How does a small helical protein grip a surface that offers so few large greasy side chains? Our site, on the bacterial Type I-E CRISPR-associated protein Cse2/CasB, combines a glycine-bearing helix with loops full of histidines, prolines and charges. Structure-based predictions, rather than measurements, provide every complex and binding effect described here.

The target is: MQNSQPEVVEKTPESLASIIGRISGLIASEHFPNSDRAALKRMNPKKEPPLSFYRFAFRHLSQNWQTQRKAWQAVLNGMALMSPHIHRPDQPLGKVLAEERYSEARLERLLGAGDEIQRTLILRAVRFLAAKKQAVNWVDIAYLLLTHEPDKRENLHMNIARHYYQNLESKEQ

Our starting minibinder, and first baseline, is: MLTEEIKDQITQFYYALQFTAEKKGKEVSLEKMYELFEKHKGNLYEIVKEIFGEDFELSKKSKEKVDYLNEFFKKEMKKLQ

The predicted pose of the binder on its target:
């Protein structure tokens, strides 16, 4: 760590994409402990997380994960539900939802929901994809769960909708 | 030469591999993984053979993931040409 300067507060934090690659790789591995995977799958967003969540978070998430614990619970819960078909950076969320025929009405509710309701709807969309064994770009999902600034959220929603409508016709008969 | 999408998938594979590396007593850094990726032009079977030896056999599930990733890397590297 040679980049520390007294005046500069700049740190090079691990990118979200790097974090997603790490944790999805761990959770998707056939060698990931079955008891830990099961505990992550059973998480209830309305209840305190199990010790398996805390152990995983302290070992593998960024140092400031605690400030957004509920979002990270949703990330780990969703990845465990989708295992082993979790993360593909070439499969934007909007594209995958369109190709798998996730309805416009569901997408509209998901994008229009507030933080707590949106986490619930995101996890329902994740269960939809898990049932189809369809991996997705989890960086897209993580941004939805972790981004609270209104302008950035609007941009995220617009990009998801763009990908969705660009790909909707390819799945129509 | 490595795009963010390629690095993302290399990272995902690297962390999945760490369970096997630990069991086999092999130490592989992410930087070494990038070097091996360049050396073998994205062929994960060759990378795994170099790390674990010619006799190492992947499970059926791991072979399916490797086949997918090899095709993904092949496509992504062609876009850079």
């Amino acid at each position: 760590m040679q980049n520390s300067q007294p005046e500069v507060v700049e740190k090079t934090p691990e990118s979200l994409a790097s974090i997603i690659g790490r944790i999805s790789g761990l959770i998707a591995s056939e060698h990931f402990p079955n008891s830990d995977r099961a505990a992550l799958k059973r998480m209830n967003p309305k209840k305190e997380p199990p010790l398996s969540f805390y152990r995983f978070a302290f070992r593998h998430l960024s140092q400031n994960w605690q400030t957004q614990r509920k979002a990270w619970q949703a990330v780990l819960n969703g990845m465990a539900l989708m295992s082993p078909h979790i993360h593909r950076p070439d499969q934007p969320l909007g594209k995958v939802l369109a190709e798998e025929r996730y309805s416009e009405a569901r997408l509209e509710r998901l994008l229009g929901a507030g933080d707590e309701i949106q986490r619930t709807l995101i996890l329902r969309a994740v269960r939809f994809l898990a049932a189809k064994k369809q991996a997705v770009n989890w960086v897209d999902i993580a941004y939805l769960l972790l981004t609270h600034e209104p302008d950035k959220r609007e941009n995220l929603h617009m990009n998801i909708a763009r990908h969705y409508y660009q790909n909707l016709e390819s799945k129509e008969q | 030469m490595l795009t963010e999408e390629i690095k993302d998938q290399i990272t995902q594979f690297y962390y999945a591999l760490q369970f096997t590396a630990e069991k086999k007593g092999k130490e592989v850094s992410l930087e070494k993984m990038y070097e091996l990726f360049e050396k073998h032009k994205g062929n994960l079977y060759e990378i795994v053979k170099e790390i674990f030896g010619e006799d190492f056999e992947l499970s059926k599930k791991s072979k399916e993931k490797v086949d997918y990733l090899n095709e993904f890397f092949k496509k992504e590297m062609k876009k850079l040409q």

The binder's first helix lies across target G21, R22 and L26, while its fourth meets the target loop around R88.

We begin with T to F at position 20, where the binder's threonine just grazes target H31. This mutant is expected to be a weaker binder. It has no reliable docking arrangement, perhaps because the ring is too bulky here.

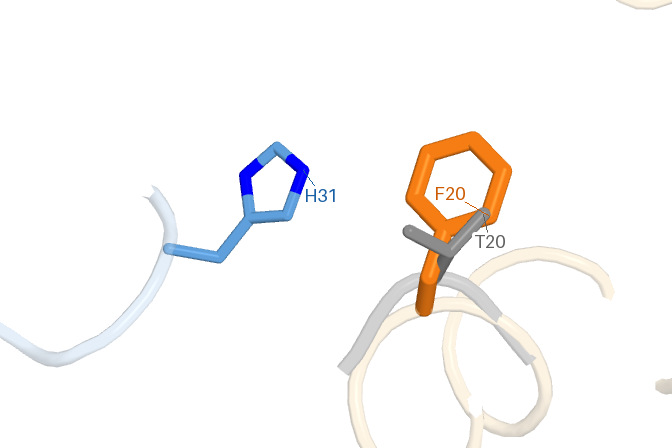
T to F at position 20, overlaid on the baseline pose near target H31, with the old side chain gray, the new one orange and target residues blue. Each close-up shows one of several predicted models, with close polar atoms joined by dashes; the text goes by what most predictions agree on, which may be fewer bonds.

Next comes Q to N at position 12. The glutamine rests on target G21 and hydrogen-bonds to the backbone of target H87. We expect weaker binding. The complex becomes uncertain, and the shorter amide may not reach that backbone.

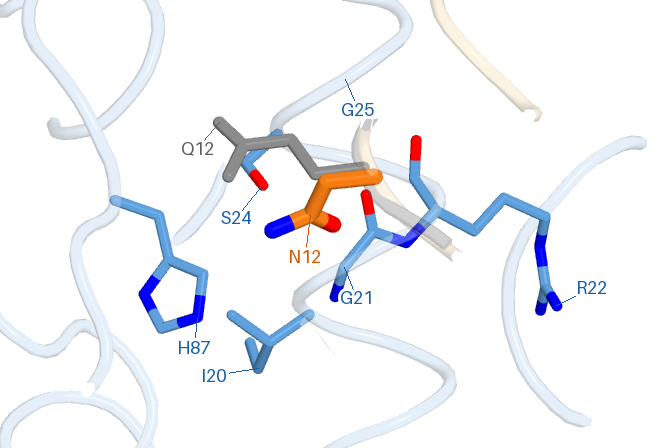
Q to N at position 12, overlaid on the baseline pose near target G21 and H87.

With D to S at position 8, we replace an aspartate that hydrogen-bonds to target H87 and touches P89. Predicted binding is about the same, so the aspartate stays. Serine keeps a bond to H87 and adds one to the target's A17 backbone, suggesting that the charge is dispensable.

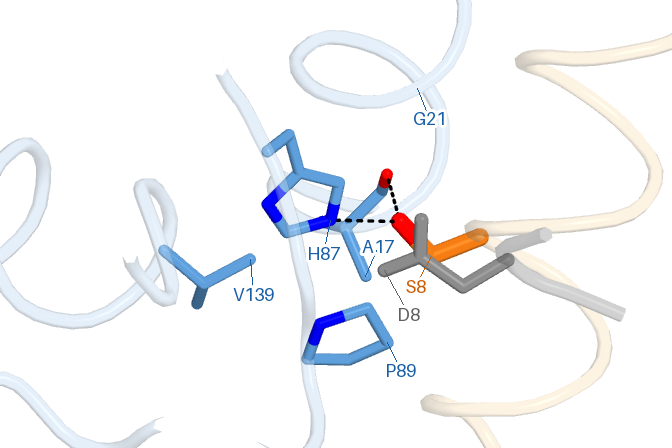
D to S at position 8, with target A17, H87 and P89.

Binder Y15 lies against target R22 and L26, and we try Y to L at position 15. A weaker binder is expected. No dependable pose emerges; leucine may be a poor stand-in for tyrosine's long, polar-tipped ring.

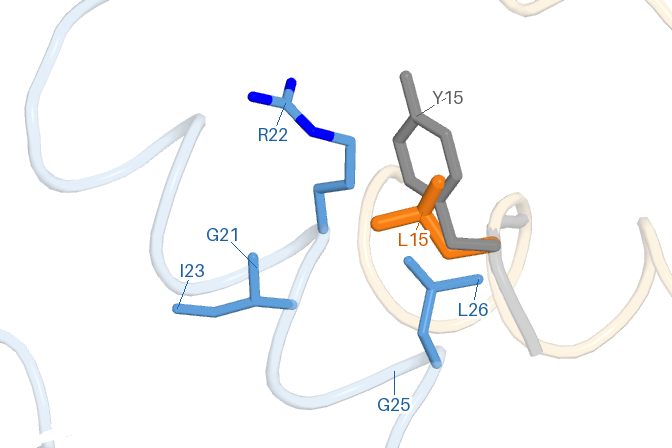
Y to L at position 15, overlaid on the baseline pose near target R22 and L26.

What about Y to H at position 15, against the same target residues? This mutant is also expected to bind more weakly. Its placement is unresolved, so a smaller polar ring apparently cannot do tyrosine's job.

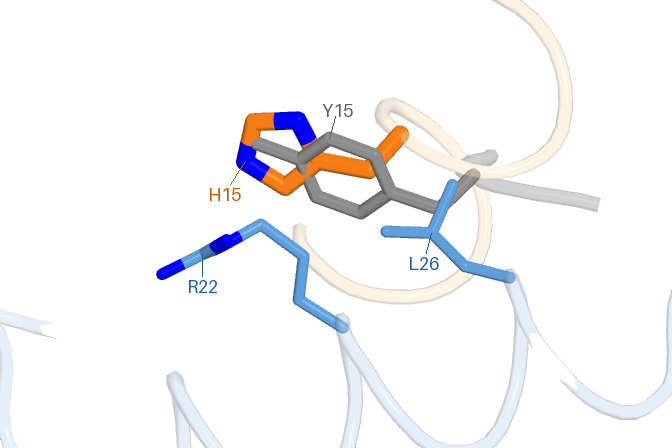
Y to H at position 15, with target R22 and L26.

On the fourth helix we make K to Y at position 65, where lysine only brushes target A28. The mutant is expected to be a much stronger binder and becomes the baseline. Tyrosine settles against A28, plausibly because a broad ring covers that methyl group better than a flexible, charged chain. Binder F19 also reaches target P33, and binder K61 meets target E30, although binder Y68 loses its hydrogen bond to target R88.

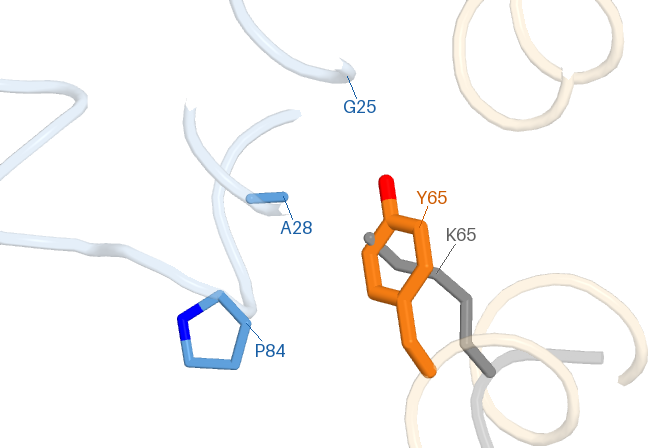
K to Y at position 65, with target G25, A28 and P84.

Carrying Y65 forward, we try Q to Y at position 12, where glutamine touches target H87 and bonds to its backbone. The prediction is a far weaker binder. There is no trustworthy pose, and the rigid ring probably cannot reproduce glutamine's fit.

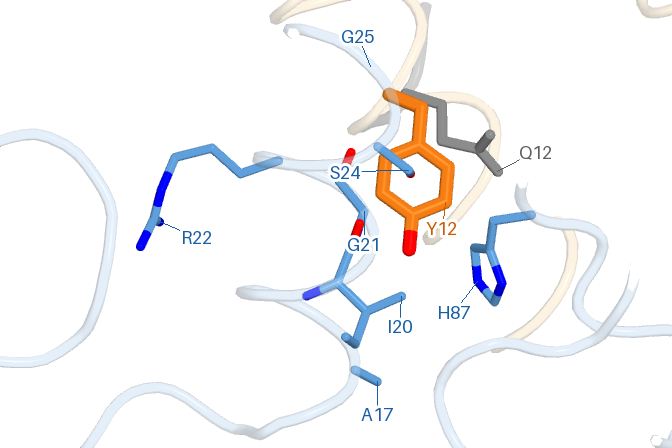
Q to Y at position 12, overlaid on the baseline pose near target G21, S24 and H87.

Now take A to S at position 16. The alanine sits on target G25, with a backbone hydrogen bond to target S29. We expect a much weaker binder. Serine preserves those contacts, but binder K61 and S62 lose interactions with target E30. A small polar group may be ill suited here, though the local contacts hardly explain so large a change.

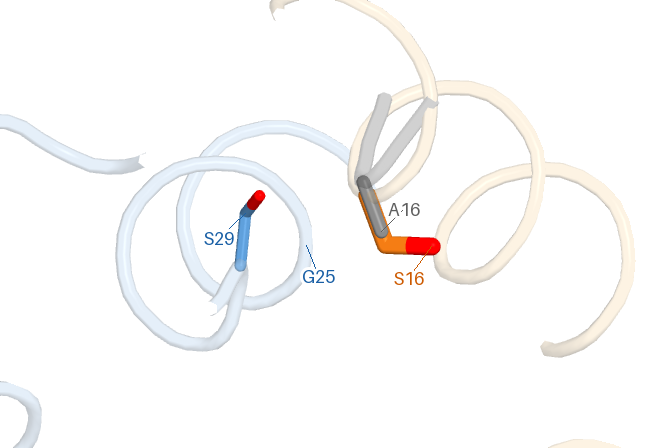
A to S at position 16, with target G25 and S29.

For D to F at position 8, the outgoing aspartate again bonds to target H87 and touches P89. Binding is expected to be far weaker. The model cannot place this mutant with confidence, possibly because the stiff ring crowds the site.

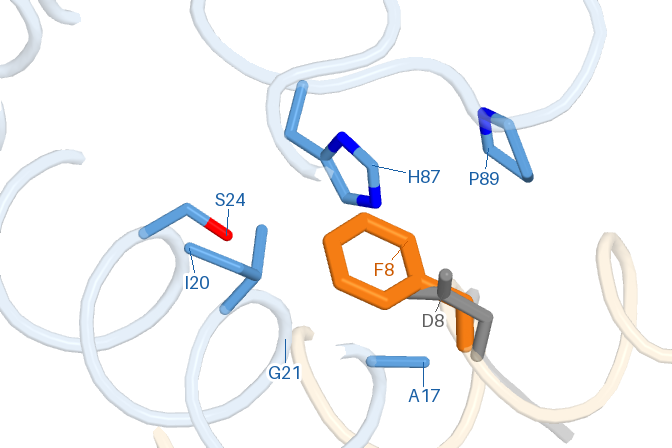
D to F at position 8, overlaid on the baseline pose near target A17, H87 and P89.

Then comes Y to F at position 15, removing the hydroxyl from a ring that now covers target R22, G25 and L26. This is expected to be a much weaker binder. Its pose is uncertain. The hydroxyl seems to matter, but the baseline shows no hydrogen bond to the target that would explain why.

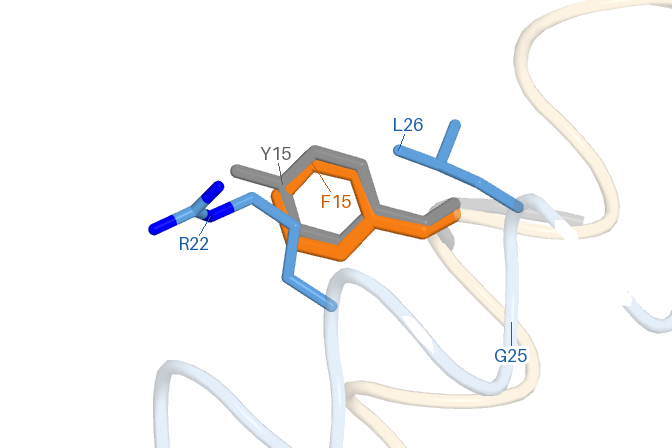
Y to F at position 15, with target R22, G25 and L26.

Consider Q to S at position 12, replacing the glutamine that bonds to the target's H87 backbone. The mutant should, by prediction, bind far more weakly. Serine bonds instead to target S24 and the G21 backbone, while binder K61 leaves target E30. Those nearer bonds apparently cannot replace the link to H87.

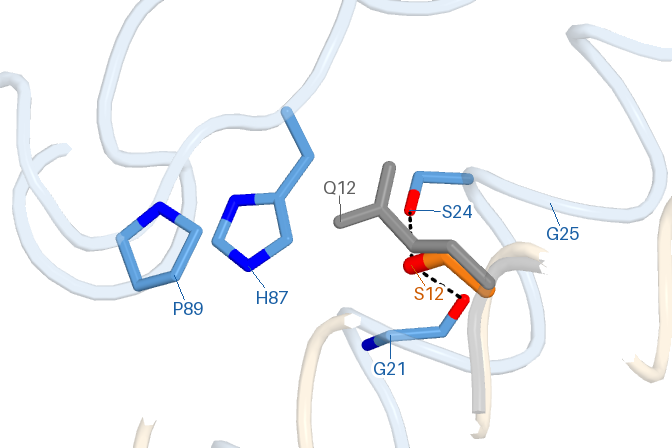
Q to S at position 12, with target G21, S24 and H87.

Binder F72 lies across target R88, P89 and D90, and we make F to R at position 72. A far weaker binder is expected. No convincing complex forms. Arginine could in principle pair with D90, but it probably sacrifices flat packing and brings positive charge near R88.

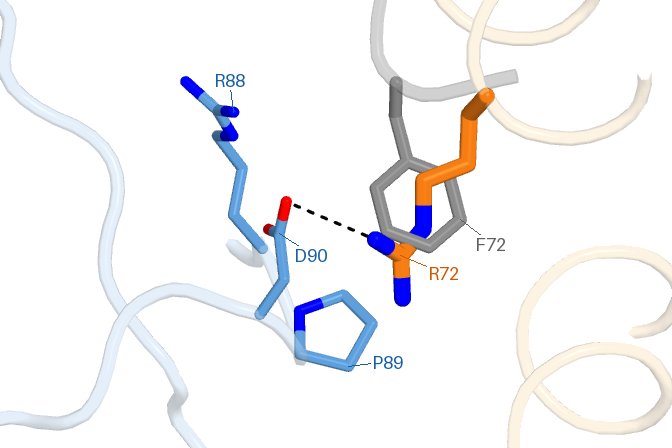
F to R at position 72, with target R88, P89 and D90.

We return to the tyrosine over target R22, G25 and L26 with Y to Q at position 15. Here we expect much weaker binding. The docking is again unsettled, suggesting that polarity without the ring is insufficient.

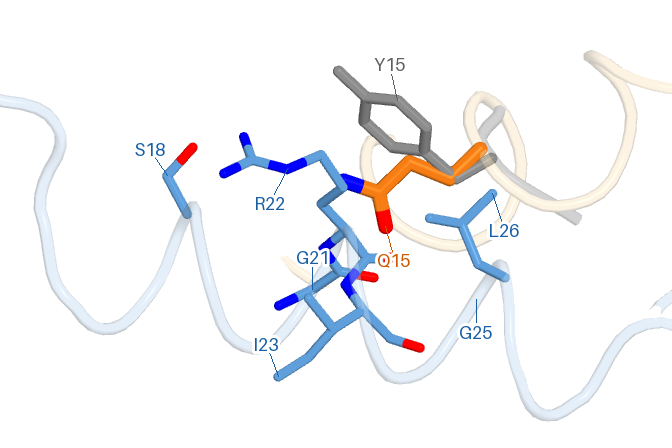
Y to Q at position 15, overlaid on the baseline pose near target R22, G25 and L26.

Next is A to Y at position 16, where alanine touches target G25 and its backbone bonds to target S29. This mutant is expected to be a far stronger binder, and it becomes the baseline. Tyrosine keeps the backbone bond and spreads over A28 and S29, probably covering surface that alanine cannot reach. Farther away, binder Q9 bonds to the target's H87 backbone. Target R88 gains a backbone hydrogen bond with binder Y68 and a salt bridge with binder E71, and is no longer close to the like charge of binder K75.

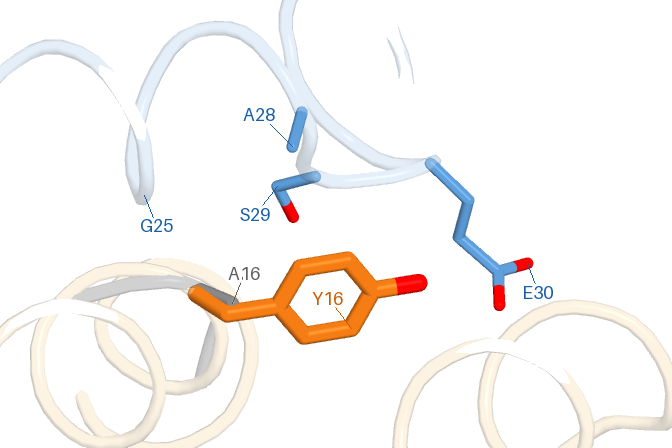
A to Y at position 16, with target G25, A28 and S29.

From this baseline we try Y to L at position 16, exchanging the ring that covers target A28 and S29. The expected result is a much weaker binder. Leucine keeps those contacts and the backbone bond, yet binder Y68 leaves target H85. Target R88 loses its salt bridge, and its backbone bond with Y68 gives way to a side-chain one. Tyrosine's shape may help seat the whole binder in a way that greasiness alone does not.

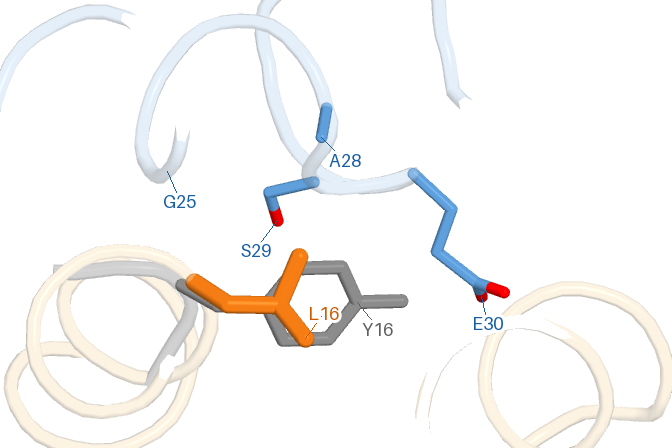
Y to L at position 16, with target A28 and S29.

With D to L at position 8, we replace an aspartate that now simply rests against target P89. Expected binding is essentially unchanged, and we keep the aspartate. Leucine meets target A17 and S18, while binder Q9 loses its bond to target H87, among other shifts. Gains and losses may cancel.

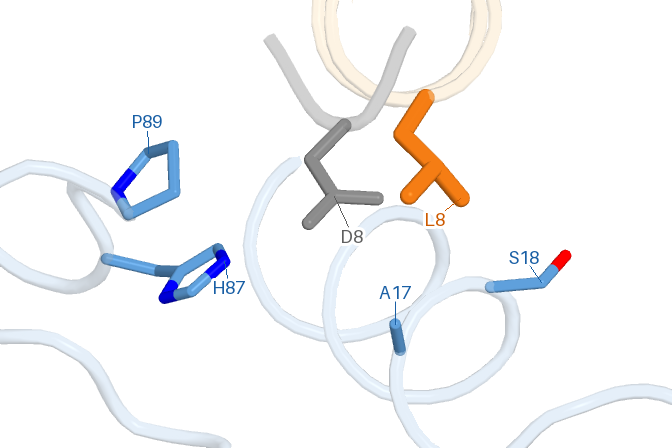
D to L at position 8, with target A17, S18, H87 and P89.

The best design therefore carries K to Y at position 65 and A to Y at position 16. It has a confidently modelled interface and is expected to be a far stronger binder than the start.

Its sequence is: MLTEEIKDQITQFYYYLQFTAEKKGKEVSLEKMYELFEKHKGNLYEIVKEIFGEDFELSKKSKEYVDYLNEFFKKEMKKLQ

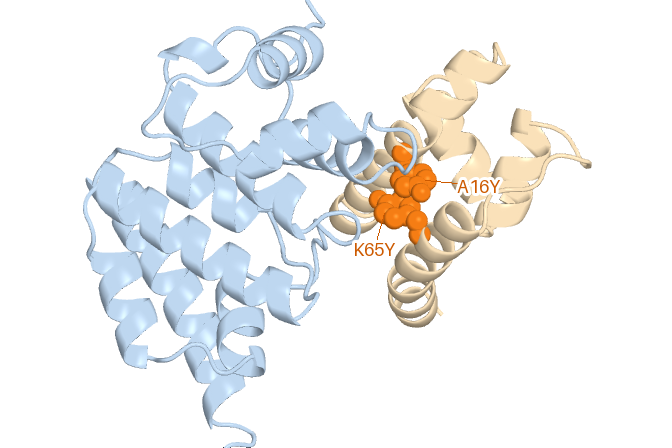
The final complex, with the target pale blue, the binder pale orange and the mutated side chains at positions 16 and 65 as orange spheres.

So what does this target want? The predictions favor broad rings against its helix: tyrosines at binder positions 16 and 65 around target A28, and tyrosine specifically at 15, over target R22, G25 and L26. At the target loop, they favor glutamine at binder position 12, reaching the H87 backbone, and phenylalanine at 72, across R88, P89 and D90.

Other modelled contacts go untested by mutation. Binder F19 covers target L26 and H31 to P33, binder S59 and S62 bond to target E30, and binder Y68 and E71 engage target R88.

Binder position 8 accepts aspartate, serine or leucine. The predictions argue against phenylalanine at 8 or 20, serine or leucine at 16, arginine at 72, and every replacement tried at 12 and 15. Rings appear to help only where the surface suits their shape.